# Reading a nanobody's interface with Cas2

The starting design is a 115-residue nanobody that sits against a largely helical surface of the CRISPR-associated endonuclease Cas2 from Gluconobacter.

Target sequence: MTSWIVSYDLRNAEGSQDYQPLWDYLKAHGAHRVQKSLWFLASPLSAKDLTKMLQSLIHPKDRILVAELVTNSWWVNAMPGTNDWVKANPPSR

Starting nanobody: QVQLVESGGGLVQAGGSLRLSCAASGFTSDPYINAWYRQAPGKEREWVAAIFKRFNSIKYADSVKGRFTISRDNAKNTVYLQMNSLKPEDTAVYYCYVFNKGAYWGQGTQVTVSA

All structures and binding effects here are computed, and none has been tested in a laboratory. Numbering runs sequentially along each chain, without an antibody scheme.

All three binding loops take part. I33 in CDR1 rests on target Y25 and L57, F52 in CDR2 on target M53 and S56, and Y97 and F99 in CDR3 on the target helix carrying Y25 and H29. From the framework, W47 lies against target D49, K52 and M53, while D62 forms salt bridges with target K48 and K52.

Each candidate changes the nanobody and is compared with the parent, the best design so far.

## CDR3 and the base of CDR2

How does Y97A+G102D affect recognition of the target? Binder Y97 hydrogen-bonds to target H29, and binder G102 grazes target A28.

Prediction: recognition suffers, so the starting design remains the parent. The candidate cannot be placed reliably on Cas2. Losing the hydrogen bond or adding a negative charge could be responsible.

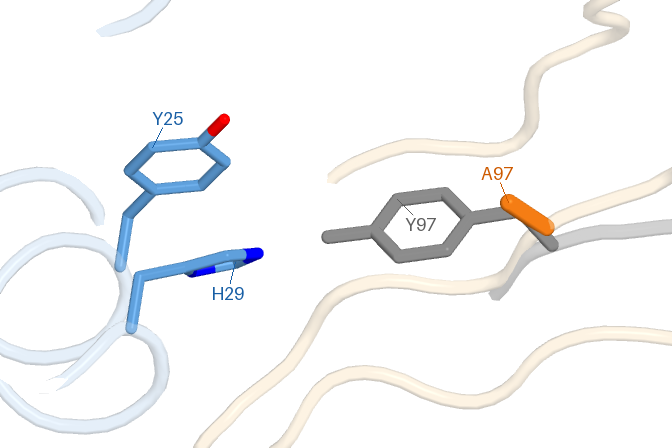
Y97A beside target Y25 and H29, with the old side chain gray, the new one orange and target residues blue. These views use one predicted model apiece and draw its polar contacts as dashes; only those that persist from model to model count as bonds in the text.

Should A50P be avoided? Binder A50, in CDR2, makes only light contact with target M53.

Prediction: yes, binding drops, and the parent stays. No dependable pose emerges. Proline restricts the backbone and removes its amide hydrogen, which may distort the base of the loop.

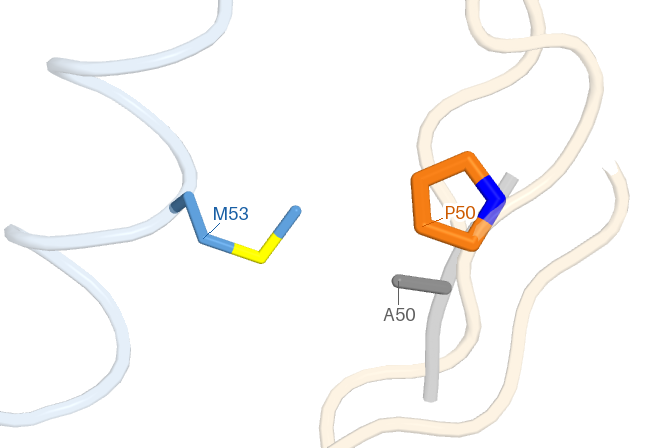
A50P shown with target M53.

Does A50L make the nanobody stickier? It puts a larger hydrophobic side chain where alanine brushes target M53.

Prediction: no, it is less sticky and is set aside. Its placement is uncertain, but the leucine and proline results together suggest a site with little room for more than alanine.

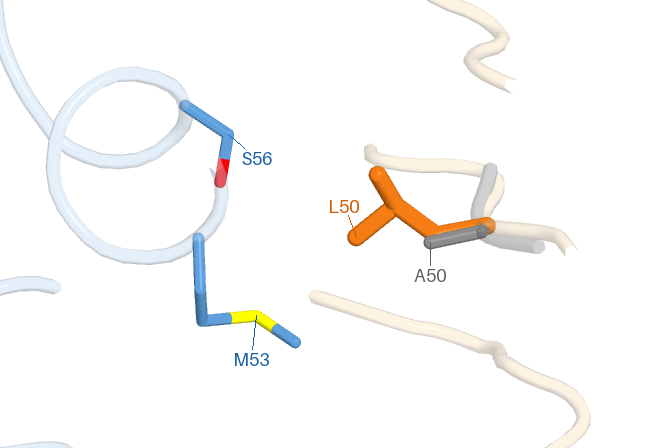
A50L beside target M53 and S56.

True or false: G102R strengthens binding? This CDR3 glycine only skims target A28.

Prediction: true, binding improves, and this candidate becomes the parent. The arginine also just skims A28. The gains lie elsewhere: binder Y32 packs against and hydrogen-bonds to target D24, and binder F99 reaches target H29. Replacing a flexible glycine may help the loops settle against the helix.

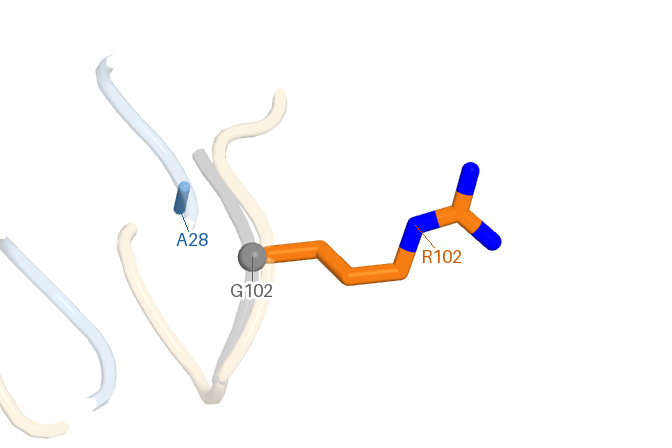
G102R next to target A28.

## The phenylalanines facing the helices

Would F99V hurt the nanobody's hold? Binder F99 spreads across target D24, Y25, A28 and H29.

Prediction: yes, badly, and the change is dropped. The complex has no convincing arrangement. Valine is hydrophobic but probably too short to cover this stretch of helix.

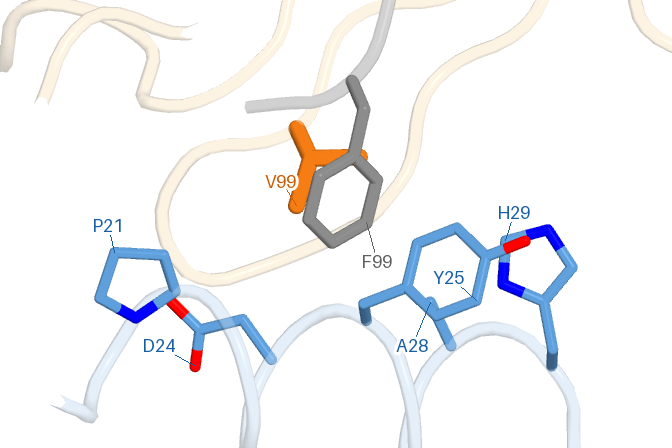
F99V among target P21, D24, Y25, A28 and H29.

Does F52I damage binding? The ring of binder F52 lies on target M53 and S56.

Prediction: it does, severely, so the parent stands. There is no reliable pose to inspect, but a branched side chain may be a poor substitute for a flat ring against methionine.

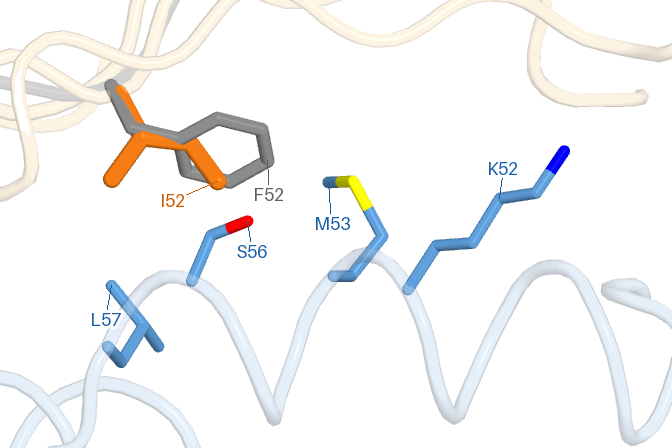
F52I overlaid on the parent's pose, with target K52, M53, S56 and L57.

What does F52H do to recognition? It keeps a ring at the position that contacts target M53 and S56.

Prediction: recognition suffers greatly, and phenylalanine stays. The new contacts are uncertain. Histidine is smaller and more polar, suggesting that the ring's size and hydrophobicity matter too.

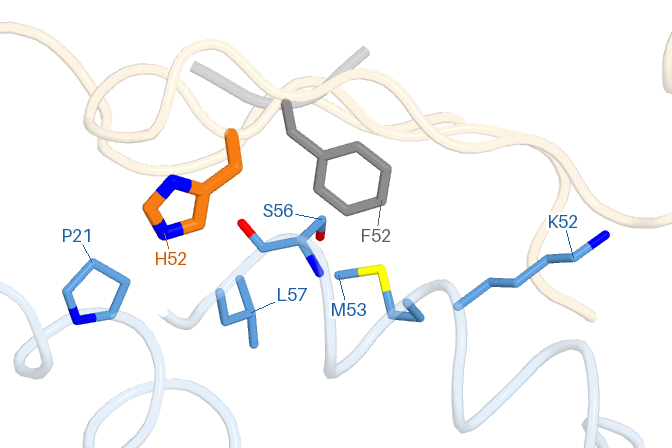
F52H with target P21, K52, M53, S56 and L57.

Is F52T+F99K a pair to avoid? Binder F52 covers target M53 and S56, and binder F99 covers target D24, Y25, A28 and H29.

Prediction: yes, binding falls steeply, and neither change is kept. Lysine could in principle pair with target D24, but no trustworthy pose supports that. Removing both rings probably sacrifices too much hydrophobic packing.

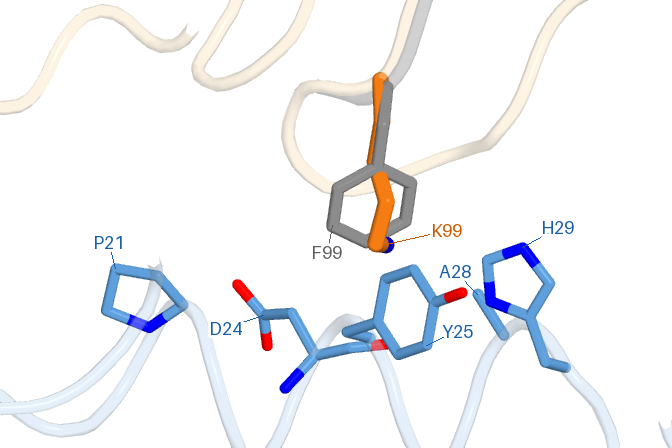
F99K overlaid on the parent's pose, with target P21, D24, Y25, A28 and H29.

## The tip of CDR2 and the interface tyrosines

Does N34T+F55Q make the binder stickier? Binder N34 has no steady target contact, while binder F55 leans on target P60.

Prediction: yes, much stickier, and both changes join G102R in the new parent. The glutamine packs against target S56. Binder Y32 and F99 gain contact with target L57, while Y32 leaves target D24 and binder R54 leaves target I58. A polar side chain may suit this edge better, or threonine may reposition the loops from within. The pair does not separate these effects.

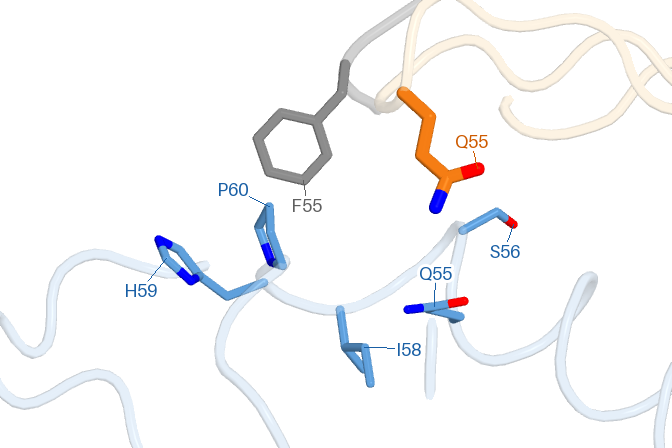
The binder's F55Q beside the target's Q55, S56, I58, H59 and P60.

True or false: R54Y+Y97F tightens binding? Binder R54 now hydrogen-bonds to the backbone of target L57, and binder Y97 to target H29.

Prediction: false, binding gets far weaker, and the parent is retained. The pose is unresolved. Phenylalanine lacks tyrosine's hydroxyl, and tyrosine may not reproduce arginine's backbone bond, so either change could be costly.

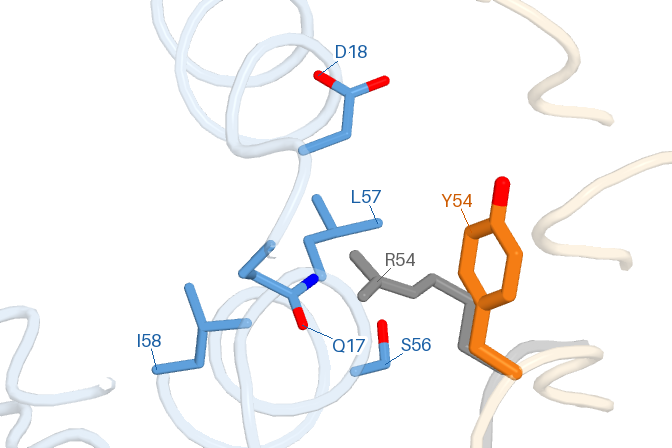
R54Y overlaid on the parent's pose, with target Q17, D18, S56, L57 and I58.

Would Y97H+F99V hurt binding? Binder Y97 bonds to target H29, and binder F99 now rests on target D24, Y25 and L57.

Prediction: yes, heavily, and the pair is discarded. No clear pose forms. F99V alone is harmful in an earlier parent and could explain this, leaving histidine's effect unknown.

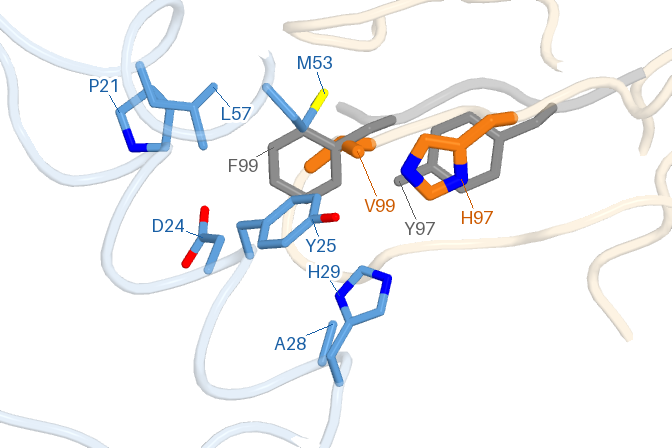
F99V and Y97H with target P21, D24, Y25, A28, H29, M53 and L57.

Is Y32D+Y97F damaging? Binder Y32 sits against target P21 and L57, while binder Y97 holds its hydrogen bond to target H29.

Prediction: it is, binding suffers greatly, and both tyrosines stay. The candidate has no settled position. Plausible costs are a charge beside nonpolar residues and the missing hydroxyl at position 97.

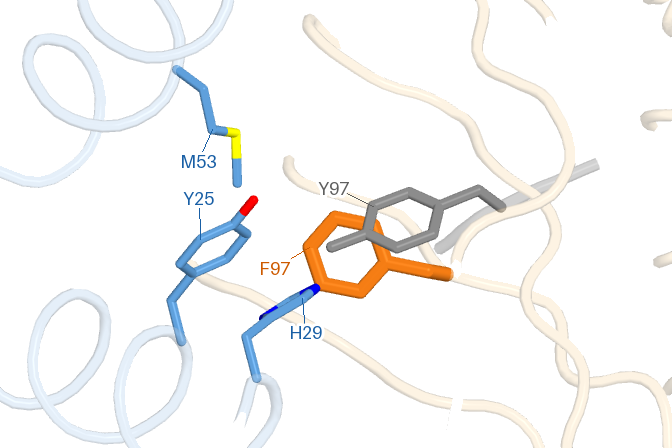
Y97F beside target Y25, H29 and M53.

How does recognition respond to Y32F+F52W? Binder Y32 contacts target P21 and L57, and binder F52 contacts target M53 and S56.

Prediction: it deteriorates sharply, leaving the parent in place. Although both positions remain aromatic, no credible pose results. Tryptophan may be too bulky, though a role for the hydroxyl at position 32 cannot be excluded.

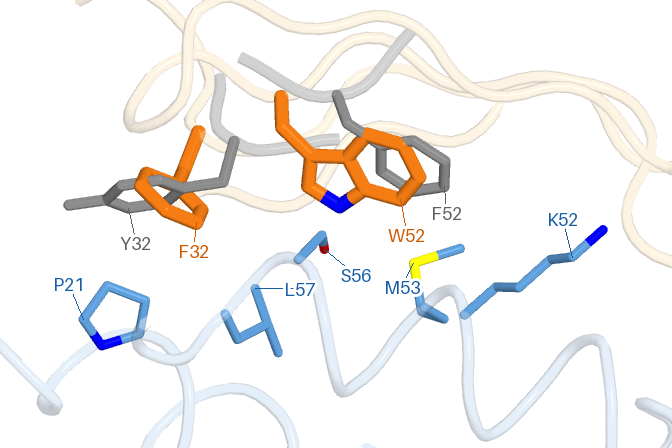
F52W and Y32F with target P21, K52, M53, S56 and L57.

Should Y32T+Q55R be avoided? Binder Y32 packs against target P21 and L57, and the binder's Q55 against target S56.

Prediction: yes, binding drops, and the pair is not adopted. Threonine only grazes target P21 and L57, while arginine lies on target P60. Binder F52 gains contact with target L57, and target K52 gains a salt bridge to binder D62 and a hydrogen bond to the backbone of binder Y60. However, target L57 loses its hydrogen bond from binder R54 and its packing with binder F99. The losses around L57 appear to outweigh the gains.

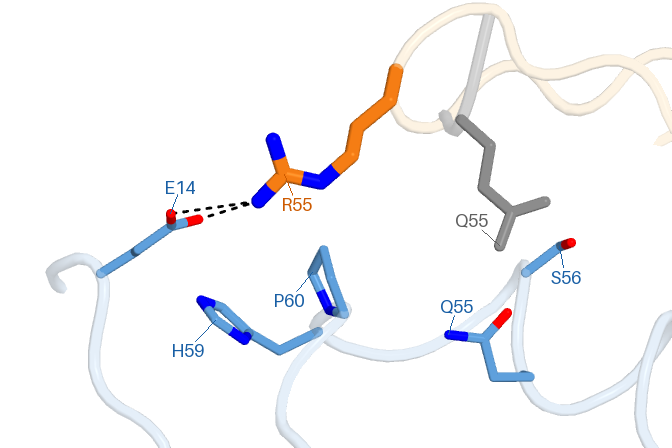
The binder's Q55R with the target's E14, Q55, S56, H59 and P60.

Does Y97L alone give a stickier nanobody? It replaces the hydrogen-bonding partner of target H29 with an aliphatic side chain.

Prediction: no, it is far less sticky, and tyrosine is kept. The candidate cannot be positioned with confidence. This single change suggests that tyrosine's reach, ring or hydroxyl is important, without saying which.

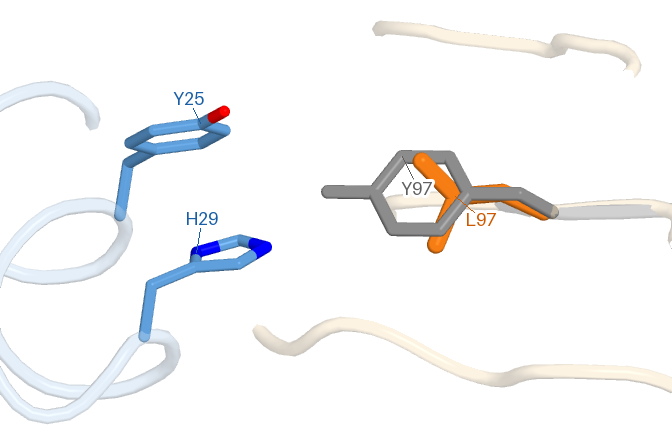
Y97L overlaid on the parent's pose, with target Y25 and H29.

## The loops around target D24, Y25 and K52

True or false: D30S+K101G strengthens binding? Binder D30 has no consistent target contact, and binder K101 only brushes target D24.

Prediction: true, binding improves, and the pair is carried into the new parent. Serine likewise makes no steady contact, and glycine still just brushes target D24. The contacts do not explain the gain, though altered loop shape is a possibility.

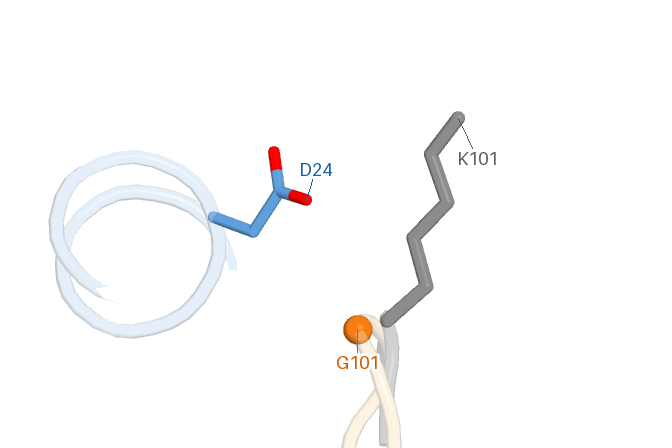
K101G next to target D24.

Would I33F+F99M weaken the hold on Cas2? Binder I33 nestles against target Y25, M53 and L57, and binder F99 against target D24, Y25 and L57.

Prediction: yes, by a wide margin, so neither is kept. The binding arrangement is unclear. Both replacements are hydrophobic, which suggests that shape matters: a ring may crowd position 33, or methionine may cover the helix poorly.

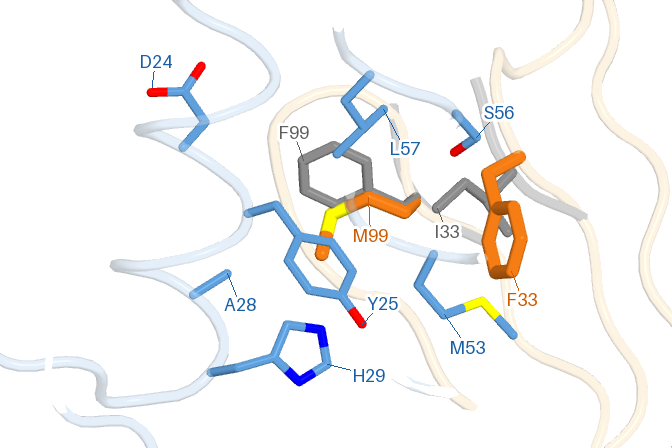
F99M and I33F overlaid on the parent's pose, with target D24, Y25, A28, H29, M53, S56 and L57.

Does K59Y+Y97T harm binding? Binder K59 lightly touches target K52, while binder Y97 both packs against and hydrogen-bonds to target H29.

Prediction: it does, severely, and the parent holds. No reliable contacts can be read. Threonine is probably too short to reach target H29, and the effect of K59Y cannot be separated out.

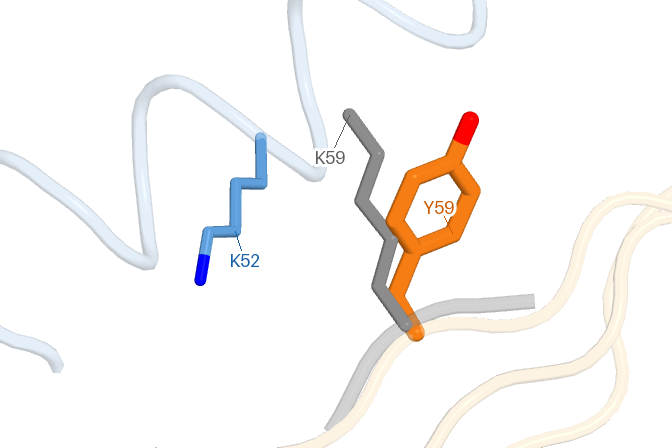
K59Y overlaid on the parent's pose, with target K52.

What is the effect of F99N on recognition? A small amide replaces the ring lying on target D24, Y25 and L57.

Prediction: recognition is far poorer, and phenylalanine remains. The pose is again doubtful. Like valine, asparagine probably lacks the broad nonpolar face that suits this patch.

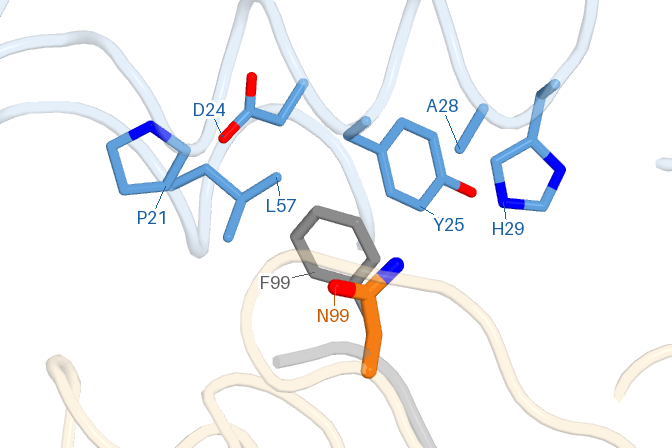
F99N overlaid on the parent's pose, with target P21, D24, Y25, A28, H29 and L57.

## The whole interface

The best design carries D30S+N34T+F55Q+K101G+G102R. It is predicted to bind far better than the starting nanobody, with a confidently modelled interface.

Final nanobody: QVQLVESGGGLVQAGGSLRLSCAASGFTSSPYITAWYRQAPGKEREWVAAIFKRQNSIKYADSVKGRFTISRDNAKNTVYLQMNSLKPEDTAVYYCYVFNGRAYWGQGTQVTVSA

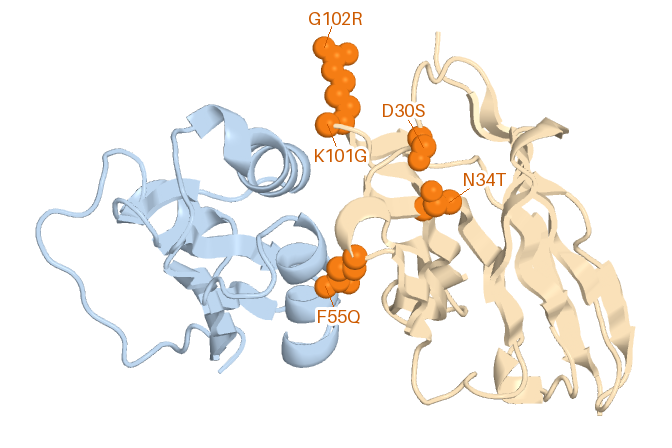
The final complex, with the target pale blue, the binder pale orange and side chains that differ from the start as orange spheres.

The predictions favor a binder that closely covers target Y25, M53 and L57. That means phenylalanine at binder positions 52 and 99, with tyrosine at 97 to bond to target H29 alongside. Single changes support all three choices. Binder Y32 and I33 complete the packing, and binder R54 bonds to the backbone of target L57, although these are changed only in pairs.

The framework adds contacts that no candidate tests: binder W47 on target D49, K52 and M53, binder D62 with target K48, and binder E44 with target M1 and P44.

The predicted gains come from around this core: arginine at binder position 102, glutamine at 55 together with threonine at 34, and serine at 30 together with glycine at 101. The predictions argue against proline or leucine at binder position 50, and most strongly against trading the central aromatic rings for smaller side chains, whether polar or hydrophobic.